The surface this antibody covers is made almost entirely of loops, which offer exposed backbone, a few charged side chains, aromatic rings and a leucine. It belongs to a halocyanin domain-containing protein from Halobacteriales, and the binder is an Fv, a pair of heavy-chain and light-chain variable domains.

The target sequence: MTLSRRRYLAALGGSAGVALAGCGGGDVNRTTYEAESVSAPEEVSDYVSASSNFDGTMVDLTGRDEIEVTVGVQGNGSYYAFGPPAITVSTGTTVTWRWTGRGNAHNVASQGGGPLNSSLTAEEGHTYDHTFEQSGVYLYKCNPHEFQGMKGAVVVE

The starting design: VH: EVQLVESGGGLVQPKGSLKLSCAASGFTFSDKWMNWVRQAPGKGLEWVARIRTKSNSYATYYADSVKDRFTISRDDSQSMLYLQMNNLKTEDTAMYYCVRDVGNDDGDDDFLGLDYWGQGTLVTVSA VL: DIQMTQSTSSLSASLGDRVTISCRASQDIKEKLNWYQQKPDGTVKVLIYYAKYLASGVPSRFSGSGSGTDYSLTISNLEQEDIATYFCQQTLIPSVTFGGGTKLEIK

Every structure here, and every gain, loss or tie, is a computational estimate rather than a measurement. Residues are numbered sequentially along each chain, not by an antibody scheme.

At the start, the long CDR-H3 loop makes most of the contacts, including salt bridges from heavy-chain Asp106 to target Arg102 and from heavy-chain Arg100 to target Glu123. Light-chain Tyr49, Tyr53 and Leu54 gather around target Leu120. Each design is built on the current lead, initially this starting sequence, and compared with it.

## Heavy-chain Gly103 and Asp106

Are heavy-chain Gly103 to Thr and Asp106 to Leu likely to strengthen binding? No, they are predicted to weaken it greatly, and both are dropped.

In CDR-H3, Gly103 only grazes target Asn104, while Asp106 engages target Ser78, Tyr79 and Arg102. The mutant cannot be placed reliably on the target. Lost glycine flexibility or lost charge could be responsible, but the effects cannot be separated.

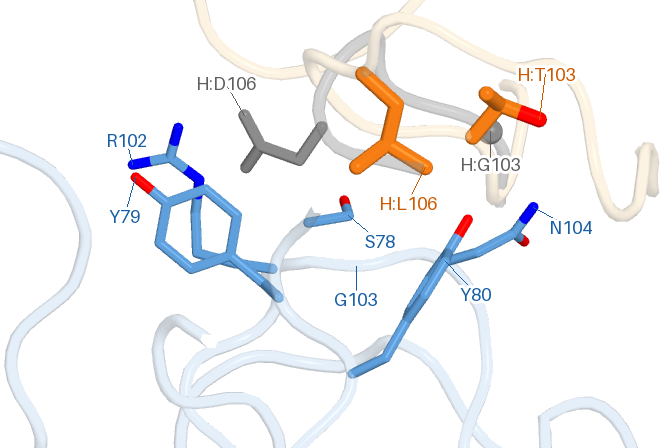
Heavy-chain Gly103 to Thr and Asp106 to Leu, with old side chains gray, new ones orange and target residues, including Ser78, Tyr79, Arg102 and Asn104, blue. In every panel, a dashed line is a polar contact in that particular model; some don't hold up in repeat predictions, and the text doesn't count them.

## Heavy-chain Leu112

What's the verdict on heavy-chain Leu112 to Ser? Favorable: predicted binding improves, and this becomes the current lead.

Neither side chain keeps hold of the target, so the small polar serine may act by letting CDR-H3 settle differently. Heavy-chain Asp106 gains a hydrogen bond to the target Gly103 backbone and heavy-chain Asp109 now rests against target Asn104, although heavy-chain Asp108 loses its backbone bond to target Tyr80.

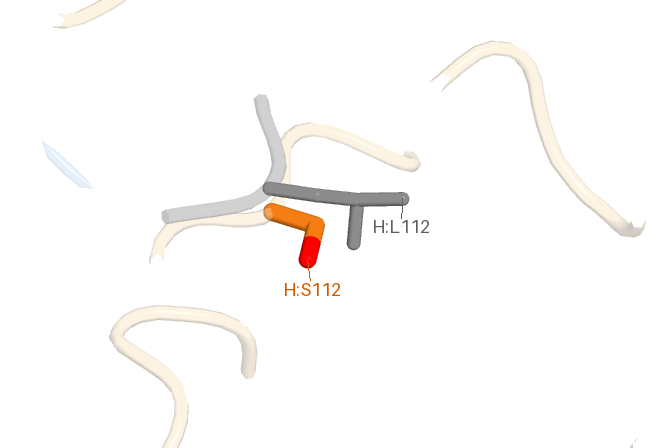
Heavy-chain Leu112 to Ser, with no target residue near enough to draw.

## Heavy-chain Asp109, light-chain Tyr50

Is heavy-chain Asp109 to Ser, with light-chain Tyr50 to Asn, bad news? Yes, very bad for predicted binding, so the lead stands.

The aspartate hydrogen-bonds to target His145 and, through backbone, to target Tyr80, while the tyrosine lies against target Pro144. Shorter side chains may fail to reach, but the mutant gives no trustworthy complex to inspect.

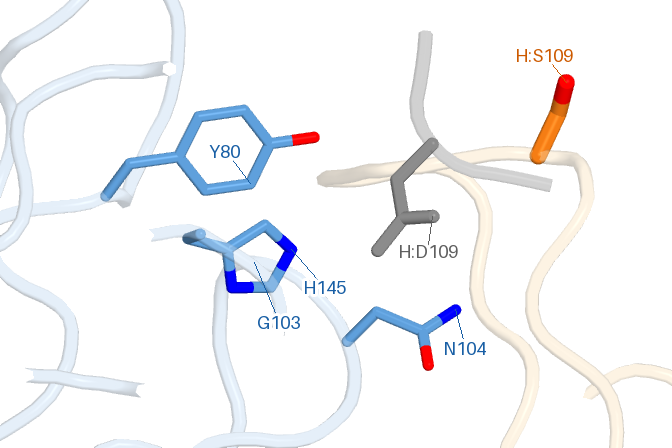
Heavy-chain Asp109 to Ser beside target Tyr80, Asn104 and His145.

## Heavy-chain Asp109 and Phe111

Are heavy-chain Asp109 to Val and Phe111 to His expected to raise or lower affinity? They are expected to do neither, and are not kept.

Valine trades the aspartate's hydrogen bonds for packing against target Tyr80 and Gln148. Histidine keeps the backbone bond to target Asn104 but gives up the phenylalanine's contact with target Ala105 and Leu120. With heavy-chain Val102 now meeting target Ala105, gains and losses seem to cancel.

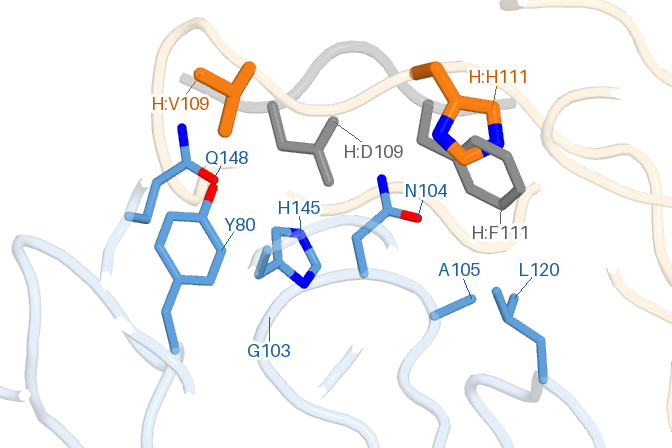
Heavy-chain Asp109 to Val and Phe111 to His among target Tyr80, Asn104, Ala105, Leu120, His145 and Gln148.

## Light-chain Thr91

Does light-chain Thr91 to Asp make a better, worse or equivalent binder? Equivalent, by prediction, so threonine stays.

This CDR-L3 position has no lasting contact with the target in either form. Light-chain Tyr50 slips off target Pro144 at no apparent cost.

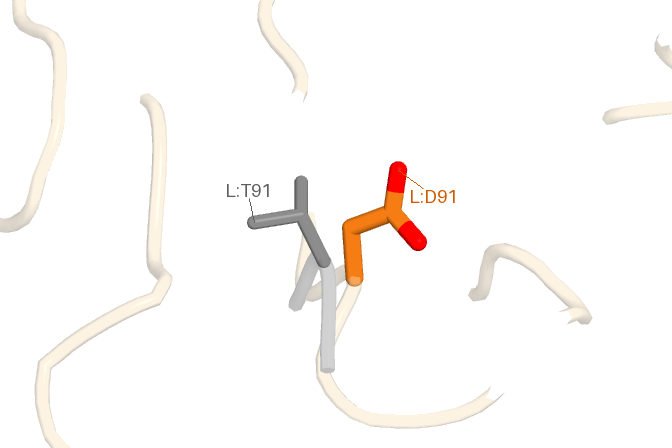
Light-chain Thr91 to Asp, with no target residue close enough to show.

## Heavy-chain Phe111

Is heavy-chain Phe111 to Asp likely to strengthen binding? No, it is predicted to weaken it, and the lead is unchanged.

Aspartate adds hydrogen bonds to target Asn104 and His145 but abandons the nonpolar target residues Ala105 and Leu120. Heavy-chain Asp109 also loses its own bond to target His145. Another carboxylate in this acidic loop may simply compete with its neighbors.

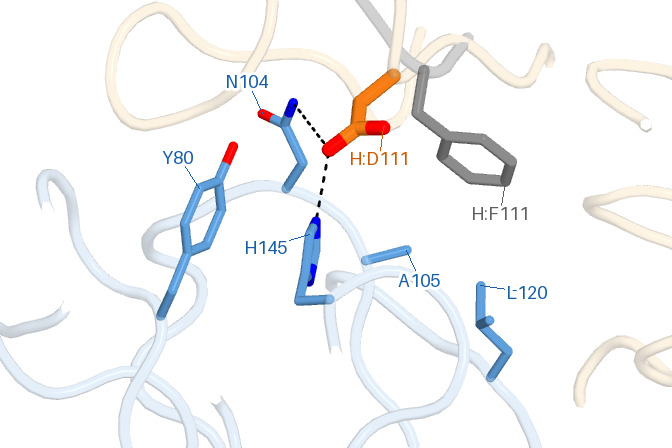
Heavy-chain Phe111 to Asp with target Asn104, Ala105, Leu120 and His145.

## Light-chain Tyr49

What's the verdict on light-chain Tyr49 to Asn? Unfavorable, with weaker computed binding, so it is set aside.

This framework tyrosine presses against target Leu120, which asparagine hardly reaches. A leucine offers only hydrocarbon from its side chain, and a broad ring probably covers that better than a short amide.

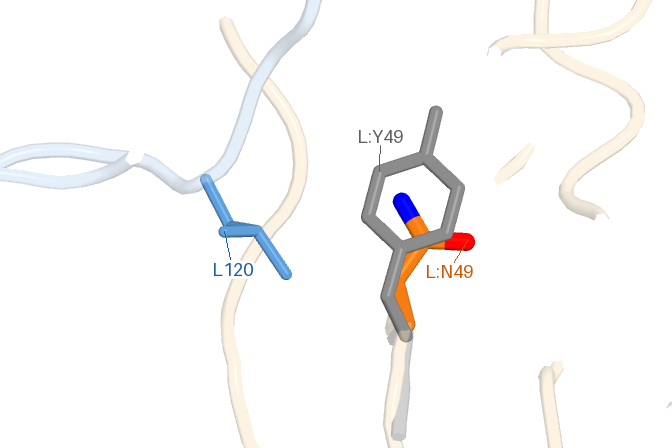
Light-chain Tyr49 to Asn next to target Leu120.

## Heavy-chain Asp31

Is heavy-chain Asp31 to Trp bad news? No, it's very good news: predicted binding improves greatly, and Trp31 joins Ser112 in the current lead.

The CDR-H1 aspartate has no stable partner on the target, whereas tryptophan spreads across target Gly101, Arg102 and Glu124. Its large, flat ring plausibly buries surface that aspartate leaves open. Heavy-chain Thr28 also gains a hydrogen bond to target Glu124, heavy-chain Asp108 recovers its backbone bond to target Tyr80, and light-chain Tyr50 reaches target Leu120.

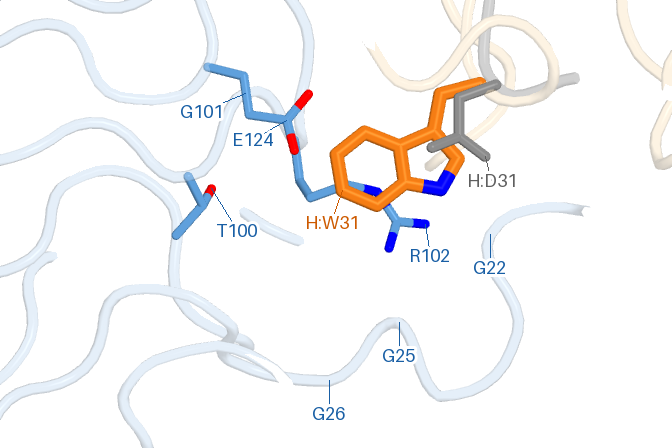
Heavy-chain Asp31 to Trp with target residues including Gly101, Arg102 and Glu124.

## Heavy-chain Asn104, light-chain Tyr50

Should heavy-chain Asn104 to Gln and light-chain Tyr50 to Trp enhance or reduce affinity? They are expected to reduce it, and neither is retained.

The asparagine only skims the target loop from Gly101 to Asn104, while glutamine hydrogen-bonds to both ends of it. Tryptophan keeps the tyrosine's contact with target Pro144 but loses target Leu120. Either mutation could carry the penalty.

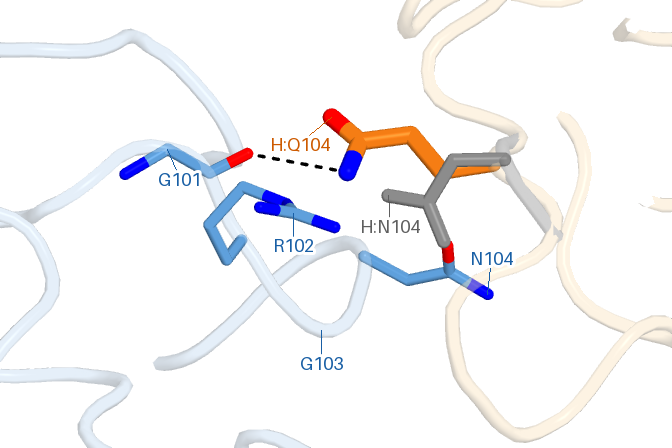
Heavy-chain Asn104 to Gln beside target Gly101 through Asn104, with the old binder laid onto the new pose.

## Heavy-chain Asn104

Is the binder better, worse or equivalent with heavy-chain Asn104 to His? Worse, as modelled, so the lead holds.

Histidine turns a glancing contact into a hydrogen bond to the target Gly101 backbone and packing against target Arg102 and Asn104. However, heavy-chain Asp106 and Asp108 and light-chain Tyr50 all lose contacts. As with glutamine, extra bulk may sit poorly here.

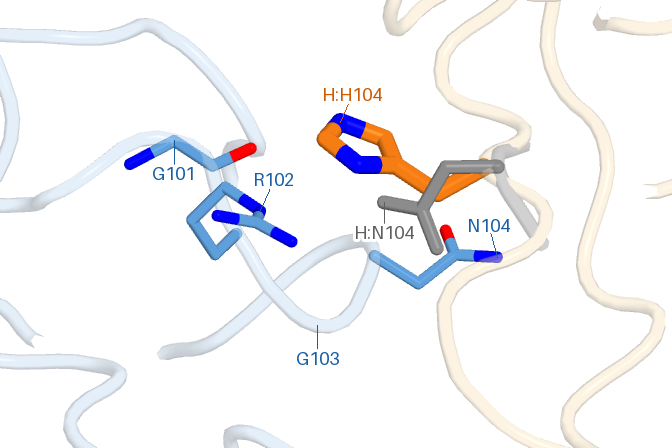
Heavy-chain Asn104 to His beside target Gly101 through Asn104.

## Heavy-chain Asp106

Is heavy-chain Asp106 to Val likely to strengthen binding? No, the prediction is neutral, and aspartate remains.

Valine gives up all the aspartate's steady contacts, including the salt bridge to target Arg102. New backbone-directed hydrogen bonds, from heavy-chain Lys32 to target Ala122 and heavy-chain Asn104 to target Gly103, may compensate.

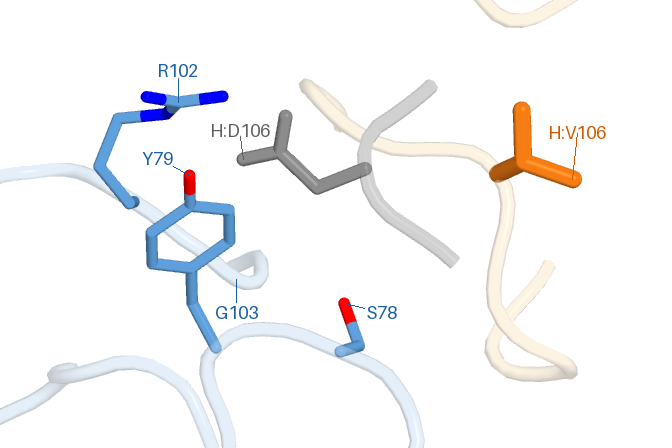
Heavy-chain Asp106 to Val with target Ser78, Tyr79, Arg102 and Gly103.

## Heavy-chain Ser30 and Arg100

What's the verdict on heavy-chain Ser30 to Val and Arg100 to His? Neutral: computed binding is about the same, and neither goes forward.

Position 30 stays out of steady contact. Histidine loses the arginine's salt bridge to target Glu123, but heavy-chain Asp115 also ceases to sit near that glutamate, so an attraction and a repulsion may vanish together.

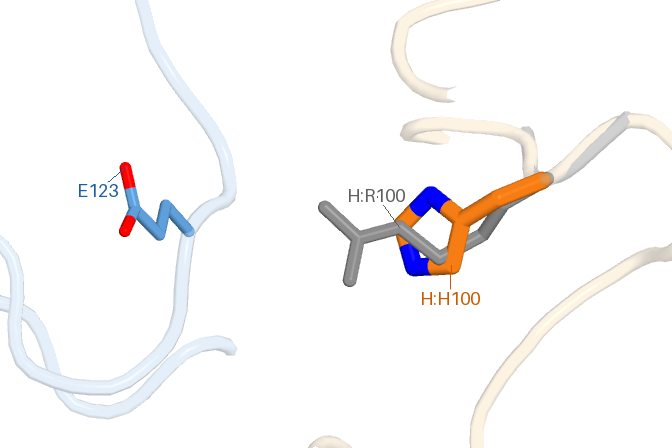
Heavy-chain Arg100 to His near target Glu123.

## Light-chain Tyr53

Is light-chain Tyr53 to Gly bad news? Yes, predicted binding falls sharply, and the mutation is discarded.

This CDR-L2 ring lies against target Leu120 and Asn143, whereas glycine merely brushes the leucine. Light-chain Tyr50 also loses target Leu120 and Pro144, suggesting that Tyr53 both covers the target and supports its neighbor.

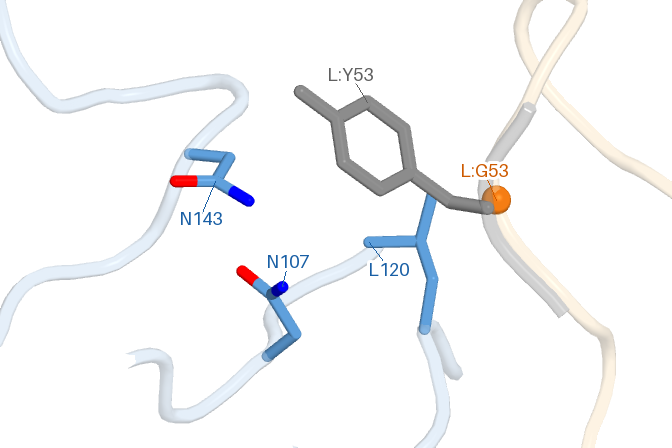
Light-chain Tyr53 to Gly with target Asn107, Leu120 and Asn143.

## Heavy-chain Ser30, light-chain Ala55

Are heavy-chain Ser30 to Gln and light-chain Ala55 to Phe expected to raise or lower affinity? They are expected to lower it greatly, leaving the lead as it is.

Heavy-chain position 30 still finds no steady partner, and light-chain position 55 still only grazes target Ser119 and Leu120, so local contacts don't explain the drop. Farther away, heavy-chain Asp108 and Asp109 lose their backbone bonds to target Tyr80, hinting that added bulk shifts the interface.

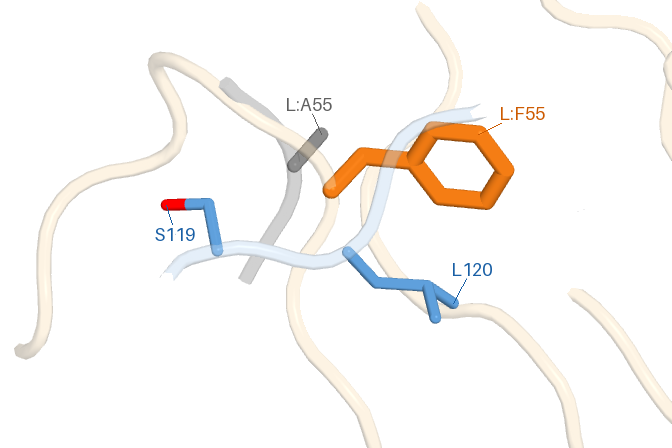
Light-chain Ala55 to Phe beside target Ser119 and Leu120.

## Heavy-chain Phe27 and Phe111

Do heavy-chain Phe27 to Trp and Phe111 to Glu give a better, worse or equivalent binder? A worse one is predicted, and both are dropped.

Tryptophan loses a faint touch on target Glu124. Glutamate replaces a backbone bond to target Asn104 with hydrogen bonds to target Tyr80, Asn104 and His145, just as heavy-chain Asp109 loses those partners. This echoes the apparent competition from aspartate at 111, though the tryptophan may contribute.

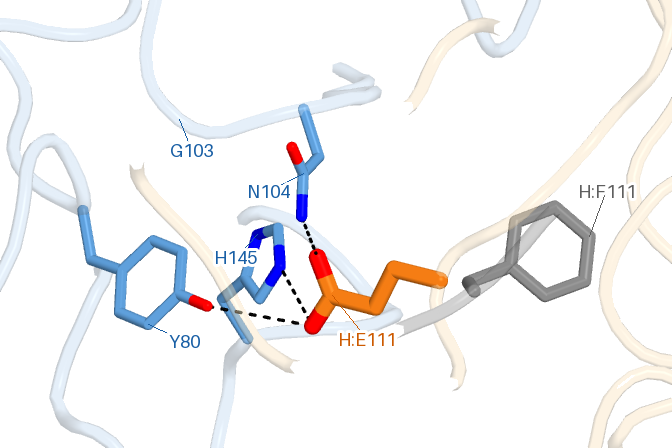
Heavy-chain Phe111 to Glu with target Tyr80, Asn104 and His145.

## Heavy-chain Val102

Is heavy-chain Val102 to Met likely to strengthen binding? No, it is predicted to be neutral, so valine stays.

Valine sits against target Ala122, and methionine against target Ala105 instead. Exchanging one small nonpolar contact for another looks like an even trade.

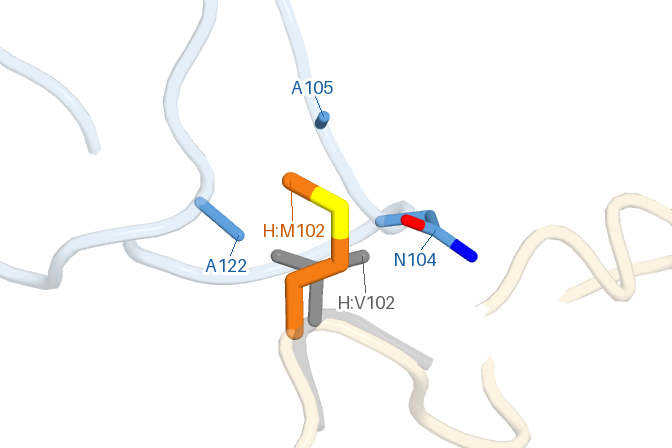
Heavy-chain Val102 to Met with target Asn104, Ala105 and Ala122.

## Heavy-chain Asn104, light-chain Tyr49

What's the verdict on heavy-chain Asn104 to Asp with light-chain Tyr49 to Phe? Favorable: predicted binding improves, and both enter the current lead.

Where asparagine only skims, the similarly sized aspartate hydrogen-bonds to the backbone of target Gly103 and Asn104, a natural role for a carboxylate. Phenylalanine keeps a ring on target Leu120. The salt bridge and the like-charge pairing at target Glu123 both disappear. Neither mutation is tested alone, so the credit belongs to the pair.

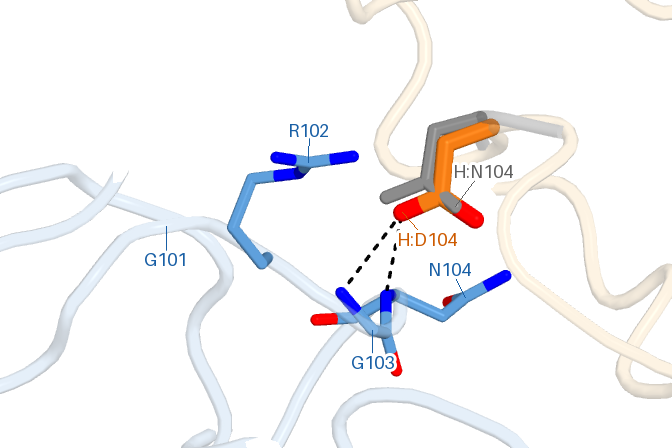
Heavy-chain Asn104 to Asp beside target Gly101 through Asn104.

## What this target wants

The best design combines heavy-chain Asp31 to Trp, Asn104 to Asp and Leu112 to Ser with light-chain Tyr49 to Phe. Its interface is confidently modelled, and it is predicted to bind far better than the start.

Its sequence: VH: EVQLVESGGGLVQPKGSLKLSCAASGFTFSWKWMNWVRQAPGKGLEWVARIRTKSNSYATYYADSVKDRFTISRDDSQSMLYLQMNNLKTEDTAMYYCVRDVGDDDGDDDFSGLDYWGQGTLVTVSA VL: DIQMTQSTSSLSASLGDRVTISCRASQDIKEKLNWYQQKPDGTVKVLIFYAKYLASGVPSRFSGSGSGTDYSLTISNLEQEDIATYFCQQTLIPSVTFGGGTKLEIK

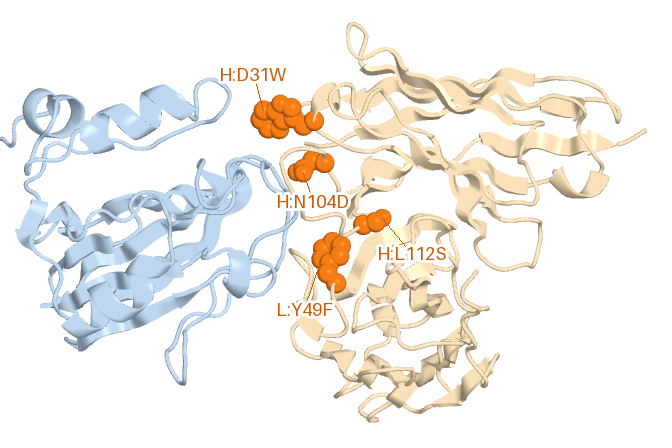
The whole final complex, with the target pale blue, the binder pale orange and side chains that differ from the start as orange spheres.

The predictions favor aromatic cover in two places: heavy-chain Trp31 over target Gly101, Arg102 and Glu124, and rings at light-chain 49, 50 and 53 around target Leu120, whose backbone pairs with light-chain Leu54.

In CDR-H3, they favor short polar residues, with serine at 112 away from the target and aspartate at 104, at least alongside light-chain Phe49. Heavy-chain residues 106 to 109 supply backbone hydrogen bonds to target Ser78 and Tyr80, while the salt bridges to target Arg102 and Glu123 each appear dispensable.

The predictions disfavor shrinking the rings at light-chain 49 or 53, enlarging heavy-chain 104 or putting an acid at heavy-chain 111. Replacing heavy-chain Gly103 or light-chain Tyr50 or Ala55 is also suspect, though that evidence comes only from paired mutations. On this surface, a new hydrogen bond seems to be a poor bargain when it costs neighboring residues their contacts.